User: The target is an HTH cro/C1-type domain-containing protein.

Target sequence: MAKIQSEIAYKAAMERIEELLPLVDDDTPLTDKNLIELDLLSGLVEEYEDEHYPIKVPSLVDVIKLRMYEMGINQAKLSELLGVSTSRVSDYLTGRSEPTLKVAREMSRKLNIDAHIVLGV

Starting nanobody: QVQLVESGGGLVQPGGSLRLSCAASGRPSGSRGINVMAWFRQAPGQGLEAVATIRLRSGRAYYADSVKGRFTISRDNSKNTLYLQMNSLRAEDTAVYYCAAQHTPGSPVNYWGQGTLVTVSS

Here is the predicted structure of the unmutated complex.
Amino acid sequence: MAKIQSEIAYKAAMERIEELLPLVDDDTPLTDKNLIELDLLSGLVEEYEDEHYPIKVPSLVDVIKLRMYEMGINQAKLSELLGVSTSRVSDYLTGRSEPTLKVAREMSRKLNIDAHIVLGV
Amino acid sequence: QVQLVESGGGLVQPGGSLRLSCAASGRPSGSRGINVMAWFRQAPGQGLEAVATIRLRSGRAYYADSVKGRFTISRDNSKNTLYLQMNSLRAEDTAVYYCAAQHTPGSPVNYWGQGTLVTVSS
Repeated sequence: MAKIQSEIAYKAAMERIEELLPLVDDDTPLTDKNLIELDLLSGLVEEYEDEHYPIKVPSLVDVIKLRMYEMGINQAKLSELLGVSTSRVSDYLTGRSEPTLKVAREMSRKLNIDAHIVLGV
Repeated sequence: QVQLVESGGGLVQPGGSLRLSCAASGRPSGSRGINVMAWFRQAPGQGLEAVATIRLRSGRAYYADSVKGRFTISRDNSKNTLYLQMNSLRAEDTAVYYCAAQHTPGSPVNYWGQGTLVTVSS
């Protein structure tokens, strides 16, 4: 069985999974090619993560999404609250980018997020 | 999208047990892409803590050190309900417990439940 052997391959697989998700739903037949590919990739990613990320620690993004849900705000409002562009917010919420220390401080204050989560310690 | 509804919270004495449930239901796209489910908790005035995580394909589970040996994460045969069995409860387990679900195991949480309060007190 093939295995994901690098972080680059892992991230590519995750991106492909994100492309497949809108193409399936609970009514999709088990013979559907998109669902079959999704299942195969999910298994490969799971094996990689069991080796490299065995314990899930709350990430900054996890807490940001929870606070947005609790406060009833969307990305545009979050952009306004943090004083950054909506494209910067999207990067934070997908994990593509980390905030600067200044933005991290605003996240802690405006979203009531513990500093150690913001700083990743 | 996916909807998560927690239940089973309440007041319990130290040393007692409680079982939380999280029902997942889908709308277009549904539950097909969910690979990981988890329980998080947040005590009053504290940060959010990951409590337990389960991989839906394999059934493998991971636990925070603070709950290892006392809590068990599991799911039913249909795989649409997640459970957290909490034994030997302590005052420090008092928190709002959140069910969470992810499409991609290394990605941030895609869906959160509303939370259910667990109070451990005499």

Expert: All structures and binding changes here are computed predictions, not measurements.

User: Numbering each chain sequentially, how does a nanobody with Arg55→Tyr, Gln102→Glu and Ser107→Asp compare with the starting template?

Expert: Arg55 in CDR2 lies against target Glu46 and forms salt bridges with Glu49 and Asp50; the CDR3 residues Gln102 and Ser107 have no stable partner. Predicted binding is worse. The variant cannot be placed reliably, but removing a positive charge and adding negative ones probably suits this acidic surface poorly.

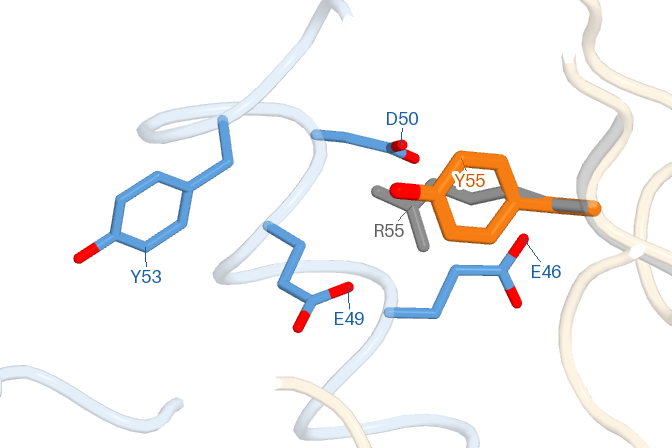
Arg55→Tyr overlaid on the template's pose, with the old side chain gray, the new one orange and target Glu46, Glu49 and Asp50 blue. Here and below, any dashes link polar atoms that lie close in one sampled model; the text goes by what most predictions agree on, which may be fewer bonds.

User: Predict the consequence of Ser29→Phe, Arg57→Tyr and Pro105→Arg for target engagement.

Expert: Ser29 in CDR1 grazes the target around Asp25, Arg57 in CDR2 pairs with target Asp39 and touches Ser42, and Pro105 in CDR3 rests on target Val45 and Glu49. Engagement is probably weaker. The new contacts are uncertain, though losing the salt bridge could contribute.

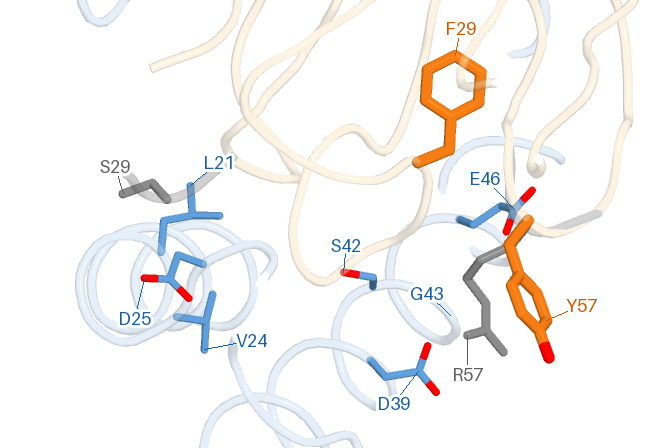
Arg57→Tyr and Ser29→Phe overlaid on the template's pose, with target Asp25, Asp39 and Ser42.

User: True or false: Pro28→His, Arg55→His and Val109→Arg would boost affinity.

Expert: Pro28 in CDR1 brushes target Asp25, Arg55 pairs with target Glu49 and Asp50, and Val109 in CDR3 makes no lasting contact. False; predicted affinity goes down. No dependable pose emerges, but histidine, shorter and mostly neutral, is unlikely to reproduce arginine's salt bridges.

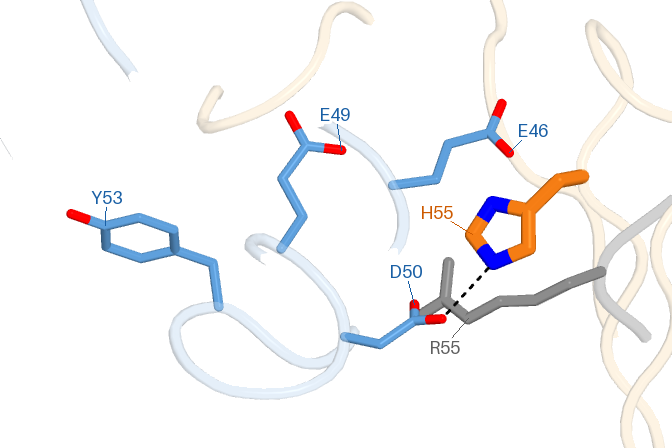
Arg55→His beside target Glu46, Glu49 and Asp50.

User: Following Ala61→Thr, His103→Tyr and Pro108→Glu, how does binding compare with the template's?

Expert: Ala61 in CDR2 has no regular partner; in CDR3, His103 leans on target Leu21 and Pro108 skims target Lys65. Predicted binding is comparable, so the template stays. The geometry is unresolved, although tyrosine might cover the leucine much as histidine does.

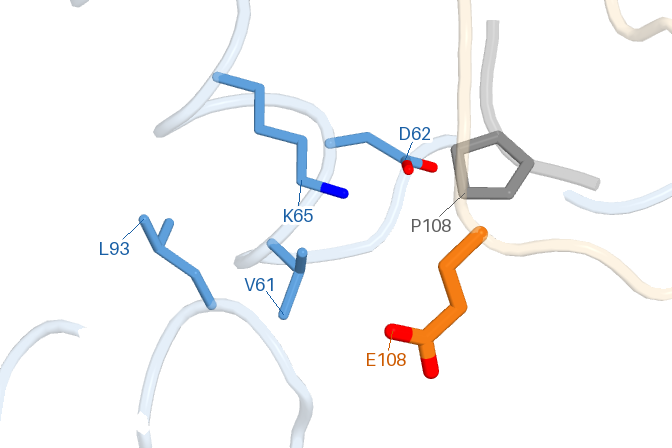
Pro108→Glu with target Asp62 and Lys65.

User: What should Arg60→Lys and His103→Tyr do to engagement?

Expert: Arg60 in CDR2 forms a salt bridge with target Asp50, while His103 meets target Leu21. Probably nothing changes, and neither substitution is kept. There is no trustworthy pose, but preserving the positive charge and an aromatic ring may explain the tolerance.

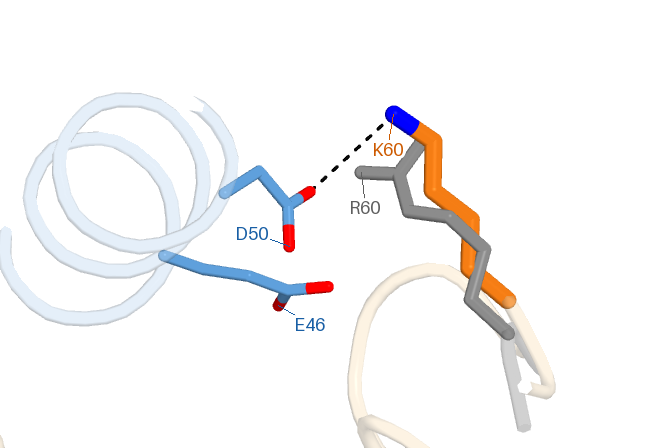
Arg60→Lys near target Glu46 and Asp50.

User: True or false: Arg57→Asn with Ser107→Asp would raise affinity.

Expert: Arg57 contacts target Asp39 and Ser42, whereas Ser107 holds nothing consistently. False; affinity is predicted to fall. With the placement uncertain, charge is a plausible explanation: asparagine cannot form the salt bridge, and aspartate adds negative charge against an acidic target.

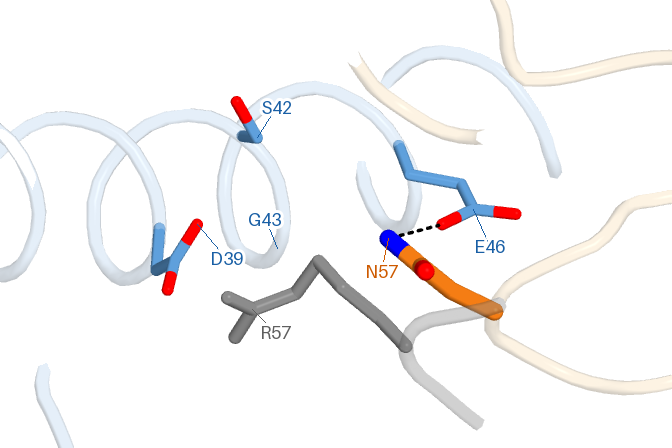
Arg57→Asn beside target Asp39 and Ser42.

User: How does a variant with Ser29→Val and Ser58→Gln compare?

Expert: Ser29 lightly touches target Leu21, Pro22 and Val24 through Asp26, and Ser58 in CDR2 hydrogen-bonds to target Glu46. It is predicted to bind worse than the template. Its contacts cannot be assigned confidently, so the cause is unclear; either larger side chain might fit less well than serine.

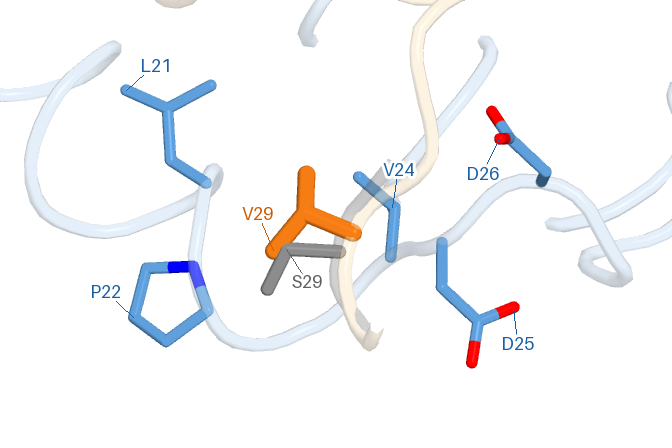
Ser29→Val overlaid on the template's pose, near target Leu21, Val24 and Asp25.

User: Predict how Arg32→Tyr and Tyr62→Asp affect engagement.

Expert: Arg32 in CDR1 hydrogen-bonds to the target backbone at Asp25, Asp26 and Thr28 and lies against Leu35. Tyr62 in CDR2 rests on target Ile55. Engagement probably weakens. The arrangement is in doubt, but those hydrogen bonds or the hydrophobic contact may be lost.

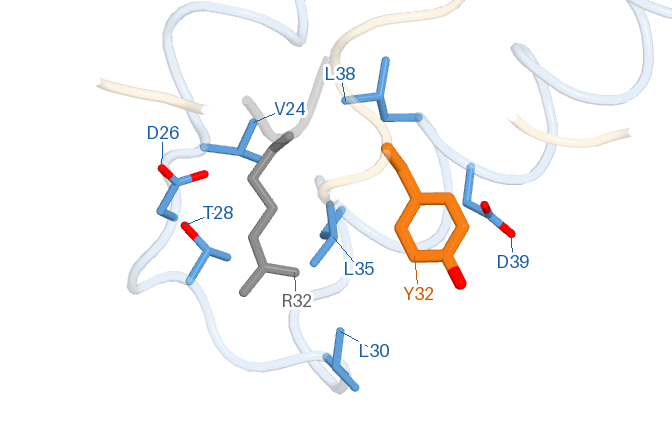
Arg32→Tyr overlaid on the template's pose, with target Asp26, Thr28 and Leu35.

User: True or false: Arg32→Lys, Ser58→Met and Tyr62→Asp would increase affinity.

Expert: The original residues engage the target's Asp25 loop, Glu46 and Ile55, respectively. False; predicted affinity stays level, and the template stands. In a shifted pose, Lys32 lies against target Val24, Asp25 and Leu35, Met58 touches target Glu46 and bonds to it through its own backbone, and Asp62 has no stable partner. The new contacts may offset the missing tyrosine.

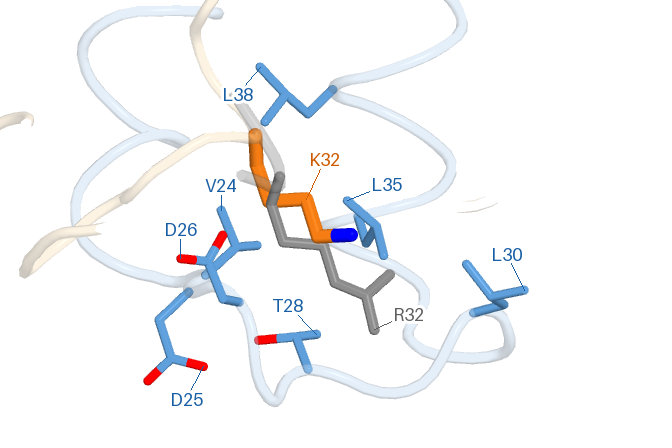
Arg32→Lys among target Val24, Asp25 and Leu35.

User: Following His103→Trp and Pro105→Ile, how does the binder compare?

Expert: His103 sits on target Leu21, and Pro105 on target Val45 and Glu49. Predicted binding is far better, and this variant becomes the template.

Trp103 still covers target Leu21, while Ile105 nestles against target Glu49 and Lys56 and hydrogen-bonds to both through its backbone. Framework residues Leu48 and Ala50 gain contacts with target Pro58 and Ile55, respectively, and Tyr62 reaches target Asp50. Arg32 loses its bond to target Asp25, and Arg57 leaves target Ser42.

Tryptophan offers more hydrophobic surface, and replacing proline frees a backbone NH for hydrogen bonding. Either could help, and their effects cannot be separated here.

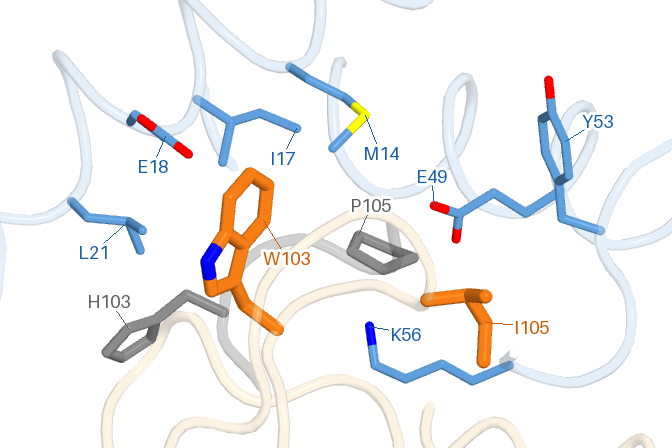
Pro105→Ile and His103→Trp with target Leu21, Glu49, Tyr53 and Lys56.

User: What consequence would Gly33→Arg, Ile34→Ser and Gln102→Ala have for engagement?

Expert: In CDR1, Gly33 just reaches target Leu21 and Ile34 has no settled contact; Gln102 grazes target Lys56. Engagement is probably stronger, and all three substitutions join the template.

Arg33 lies against target Asp25 and Asp26, where positive charge should be welcome. Ala102 meets target Lys56, while Ser34 remains unengaged. Framework Phe40 and Ala50 pick up target Val57, and Thr53 bonds to the backbone of target Lys56, which binder Val109 no longer touches. Charge matching and a closer fit along this target loop may both contribute.

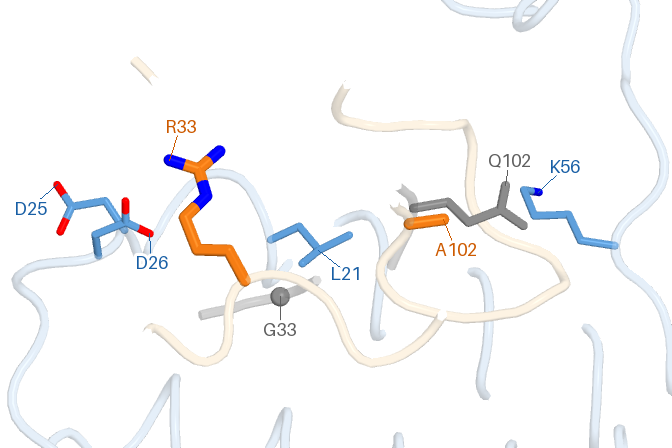
Gly33→Arg and Gln102→Ala with target Asp25, Asp26 and Lys56.

User: True or false: Thr53→Ala and Arg55→Met would boost affinity.

Expert: Thr53 in CDR2 touches target Ile55 and bonds to the backbone of Lys56. Arg55 now contacts target Glu46, pairs with Asp50 and bonds to the backbone of Pro54. False; predicted affinity drops sharply. No reliable structure results, but neither nonpolar side chain can replace those polar bonds, which likely matters.

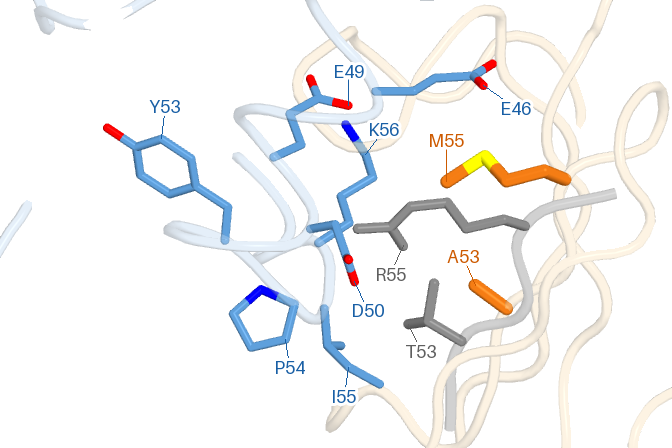
Arg55→Met and Thr53→Ala near target Asp50, Pro54, Ile55 and Lys56.

User: With Arg33→Ser and Pro108→Leu, how does binding compare?

Expert: Arg33 rests on target Asp25 and Asp26, and Pro108 brushes target Asp62. The variant is predicted to bind far worse than the template. Neither new residue holds a contact. Arg55 gains salt bridges to target Glu46 and Glu49 but releases Pro54, and Ile105 leaves target Tyr53. Losing arginine beside the acidic loop is a plausible cause, though the leucine may share responsibility.

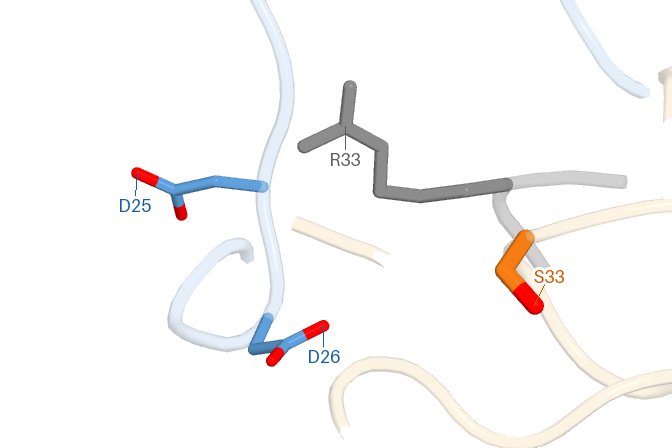
Arg33→Ser beside target Asp25 and Asp26.

User: Predict the effect of Arg32→Tyr and Tyr62→Asn on engagement.

Expert: In this template, Arg32 forms a salt bridge with target Asp39, while Tyr62 bonds to target Asp50 and covers Pro54 and Ile55. Engagement is probably unchanged, so the template is retained. Tyr32 finds no lasting partner, but Asn62 touches target Pro54 and bonds to its backbone. Arg55 trades its own bond there for a salt bridge with target Glu49. These adjustments may balance the losses.

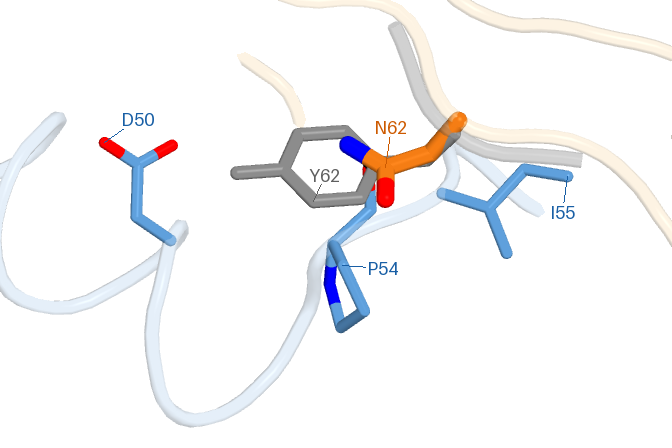
Tyr62→Asn with target Asp50, Pro54 and Ile55.

User: True or false: Ser29→Phe, Arg33→Phe and Ile105→Pro would raise affinity.

Expert: Ser29 now has no firm contact, and Arg33 meets target Asp25 and Asp26. Ile105 fits against target Glu49, Tyr53, Ile55 and Lys56, with backbone bonds to Glu49 and Lys56. False; expected affinity falls steeply.

Phe29 stays unengaged, and Phe33 settles on target Val24, Leu35 and Leu38. Pro105 loses target Tyr53 and Ile55 and the bond to Glu49, consistent with proline's missing NH. Both this and leaving the acidic loop could be costly.

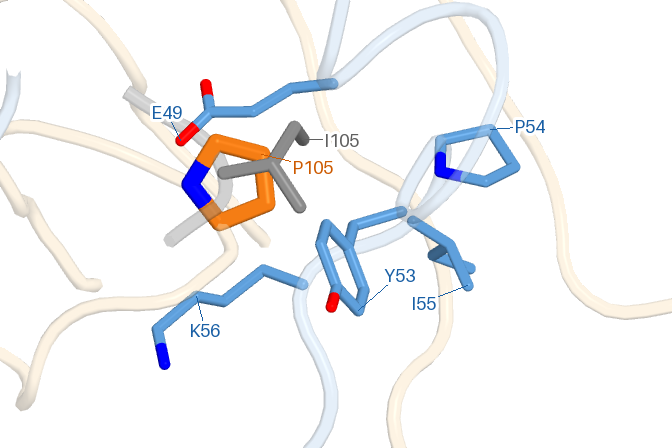
Ile105→Pro among target Glu49, Tyr53, Ile55 and Lys56.

User: How does the binder compare after Thr53→Tyr, Arg55→Met and Tyr62→Trp?

Expert: Together, these CDR2 residues contact target Glu46, Asp50 and the stretch from Pro54 to Lys56. Predicted binding is far worse. The new pose is uncertain; larger rings may crowd the target loop while methionine forfeits the salt bridge.

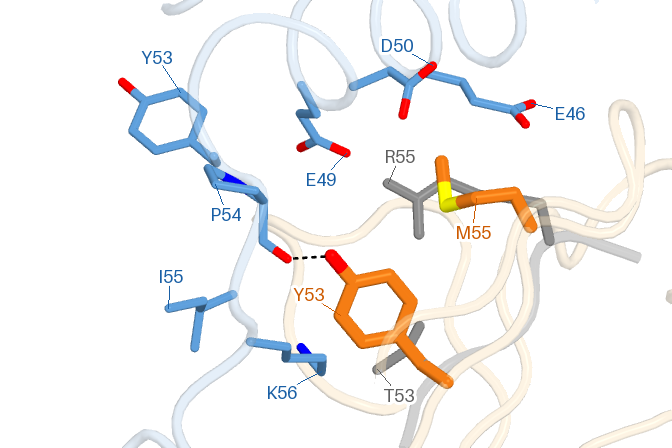
Thr53→Tyr and Arg55→Met near target Asp50, Pro54 and Lys56.

User: What would Arg55→His and Ile105→His mean for engagement?

Expert: Arg55 links target Glu46, Asp50 and Pro54, while Ile105 sits among target Glu49, Tyr53, Ile55 and Lys56. Engagement is probably much weaker. His55 makes a hydrogen bond to target Asp50 in place of the salt bridge. His105 keeps isoleucine's contacts and even adds bonds to the target backbone, so contacts alone explain the large drop poorly. Lost charge, or the cost of burying a polar ring, may be responsible.

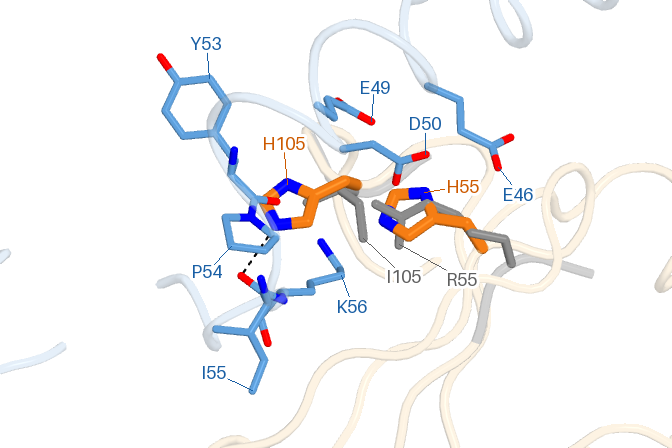
Ile105→His and Arg55→His with target Glu49, Asp50, Tyr53 and Lys56.

User: True or false: Ser31→Tyr, Tyr62→Asn and Val109→Asp would increase affinity.

Expert: Ser31 in CDR1 hydrogen-bonds to target Asp26, and Tyr62 contacts target Asp50, Pro54 and Ile55. Val109 touches target Asp62 and bonds to it through its own backbone. False; computed affinity goes down a long way.

Tyr31 only skims the target's acidic loop, Asn62 touches target Pro54, and Asp109 leaves target Asp62, perhaps through repulsion. Arg57 and framework Trp112 also lose their bonds to target Asp39 and Asp62, respectively. Since Tyr62→Asn is tolerated in an earlier variant, the other substitutions are the likelier causes.

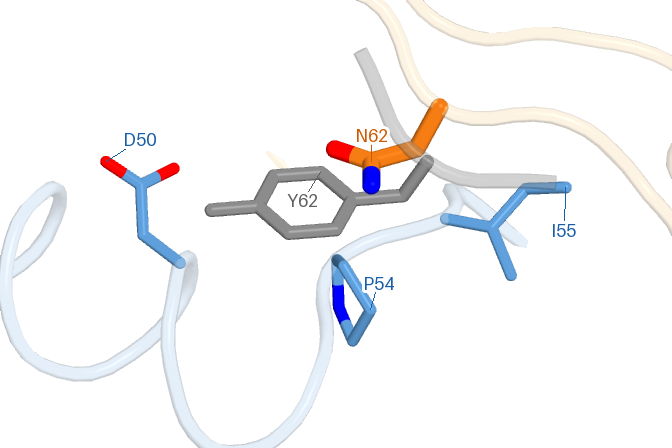
Tyr62→Asn beside target Asp50, Pro54 and Ile55.

User: Which design is best overall, and what does this target want from a binder?

Expert: The best carries Gly33→Arg, Ile34→Ser, Gln102→Ala, His103→Trp and Pro105→Ile. It has a confidently modelled interface and is predicted to bind far better than the start.

Its sequence: QVQLVESGGGLVQPGGSLRLSCAASGRPSGSRRSNVMAWFRQAPGQGLEAVATIRLRSGRAYYADSVKGRFTISRDNSKNTLYLQMNSLRAEDTAVYYCAAAWTIGSPVNYWGQGTLVTVSS

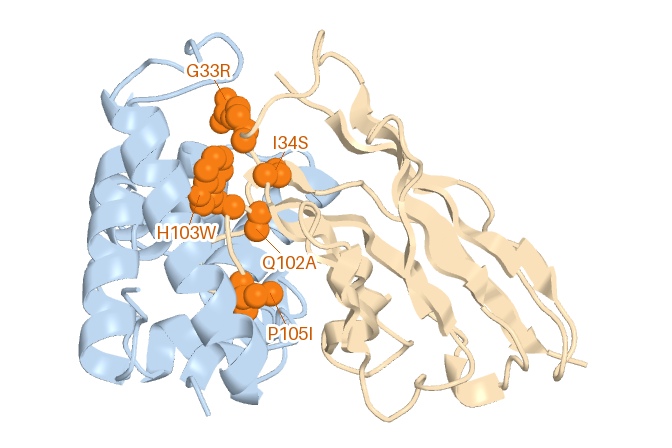
The whole final complex, with the target pale blue, the binder pale orange and side chains that differ from the start as orange spheres.

The predictions favor positive side chains facing the target's acidic patches: binder Arg33 at target Asp25 and Asp26, Arg57 at target Asp39, and Arg55 and Arg60 at target Asp50. In CDR3, they favor a large aromatic at 103, where tryptophan covers target Leu21 and Leu38 and bonds to Ser42, a small residue at 102, and a hydrophobic residue with a free backbone NH at 105.

Small hydrogen-bonding side chains appear to suit binder positions 31 and 53. The framework also carries part of the interface, with Phe40, Leu48 and Ala50 along the target's Ile55 to Pro58 loop, and Tyr98 and Trp112 on the helix around target Leu66. Binder positions 32, 60 and 62 tolerate some substitutions.

Because the substitutions come in groups, individual effects remain inferences. Still, the predictions argue against replacing binder Arg33, Arg55, Arg57 or Thr53, putting proline or histidine at 105, enlarging Ser29 or Ser31, and adding aspartate at 107 or 109.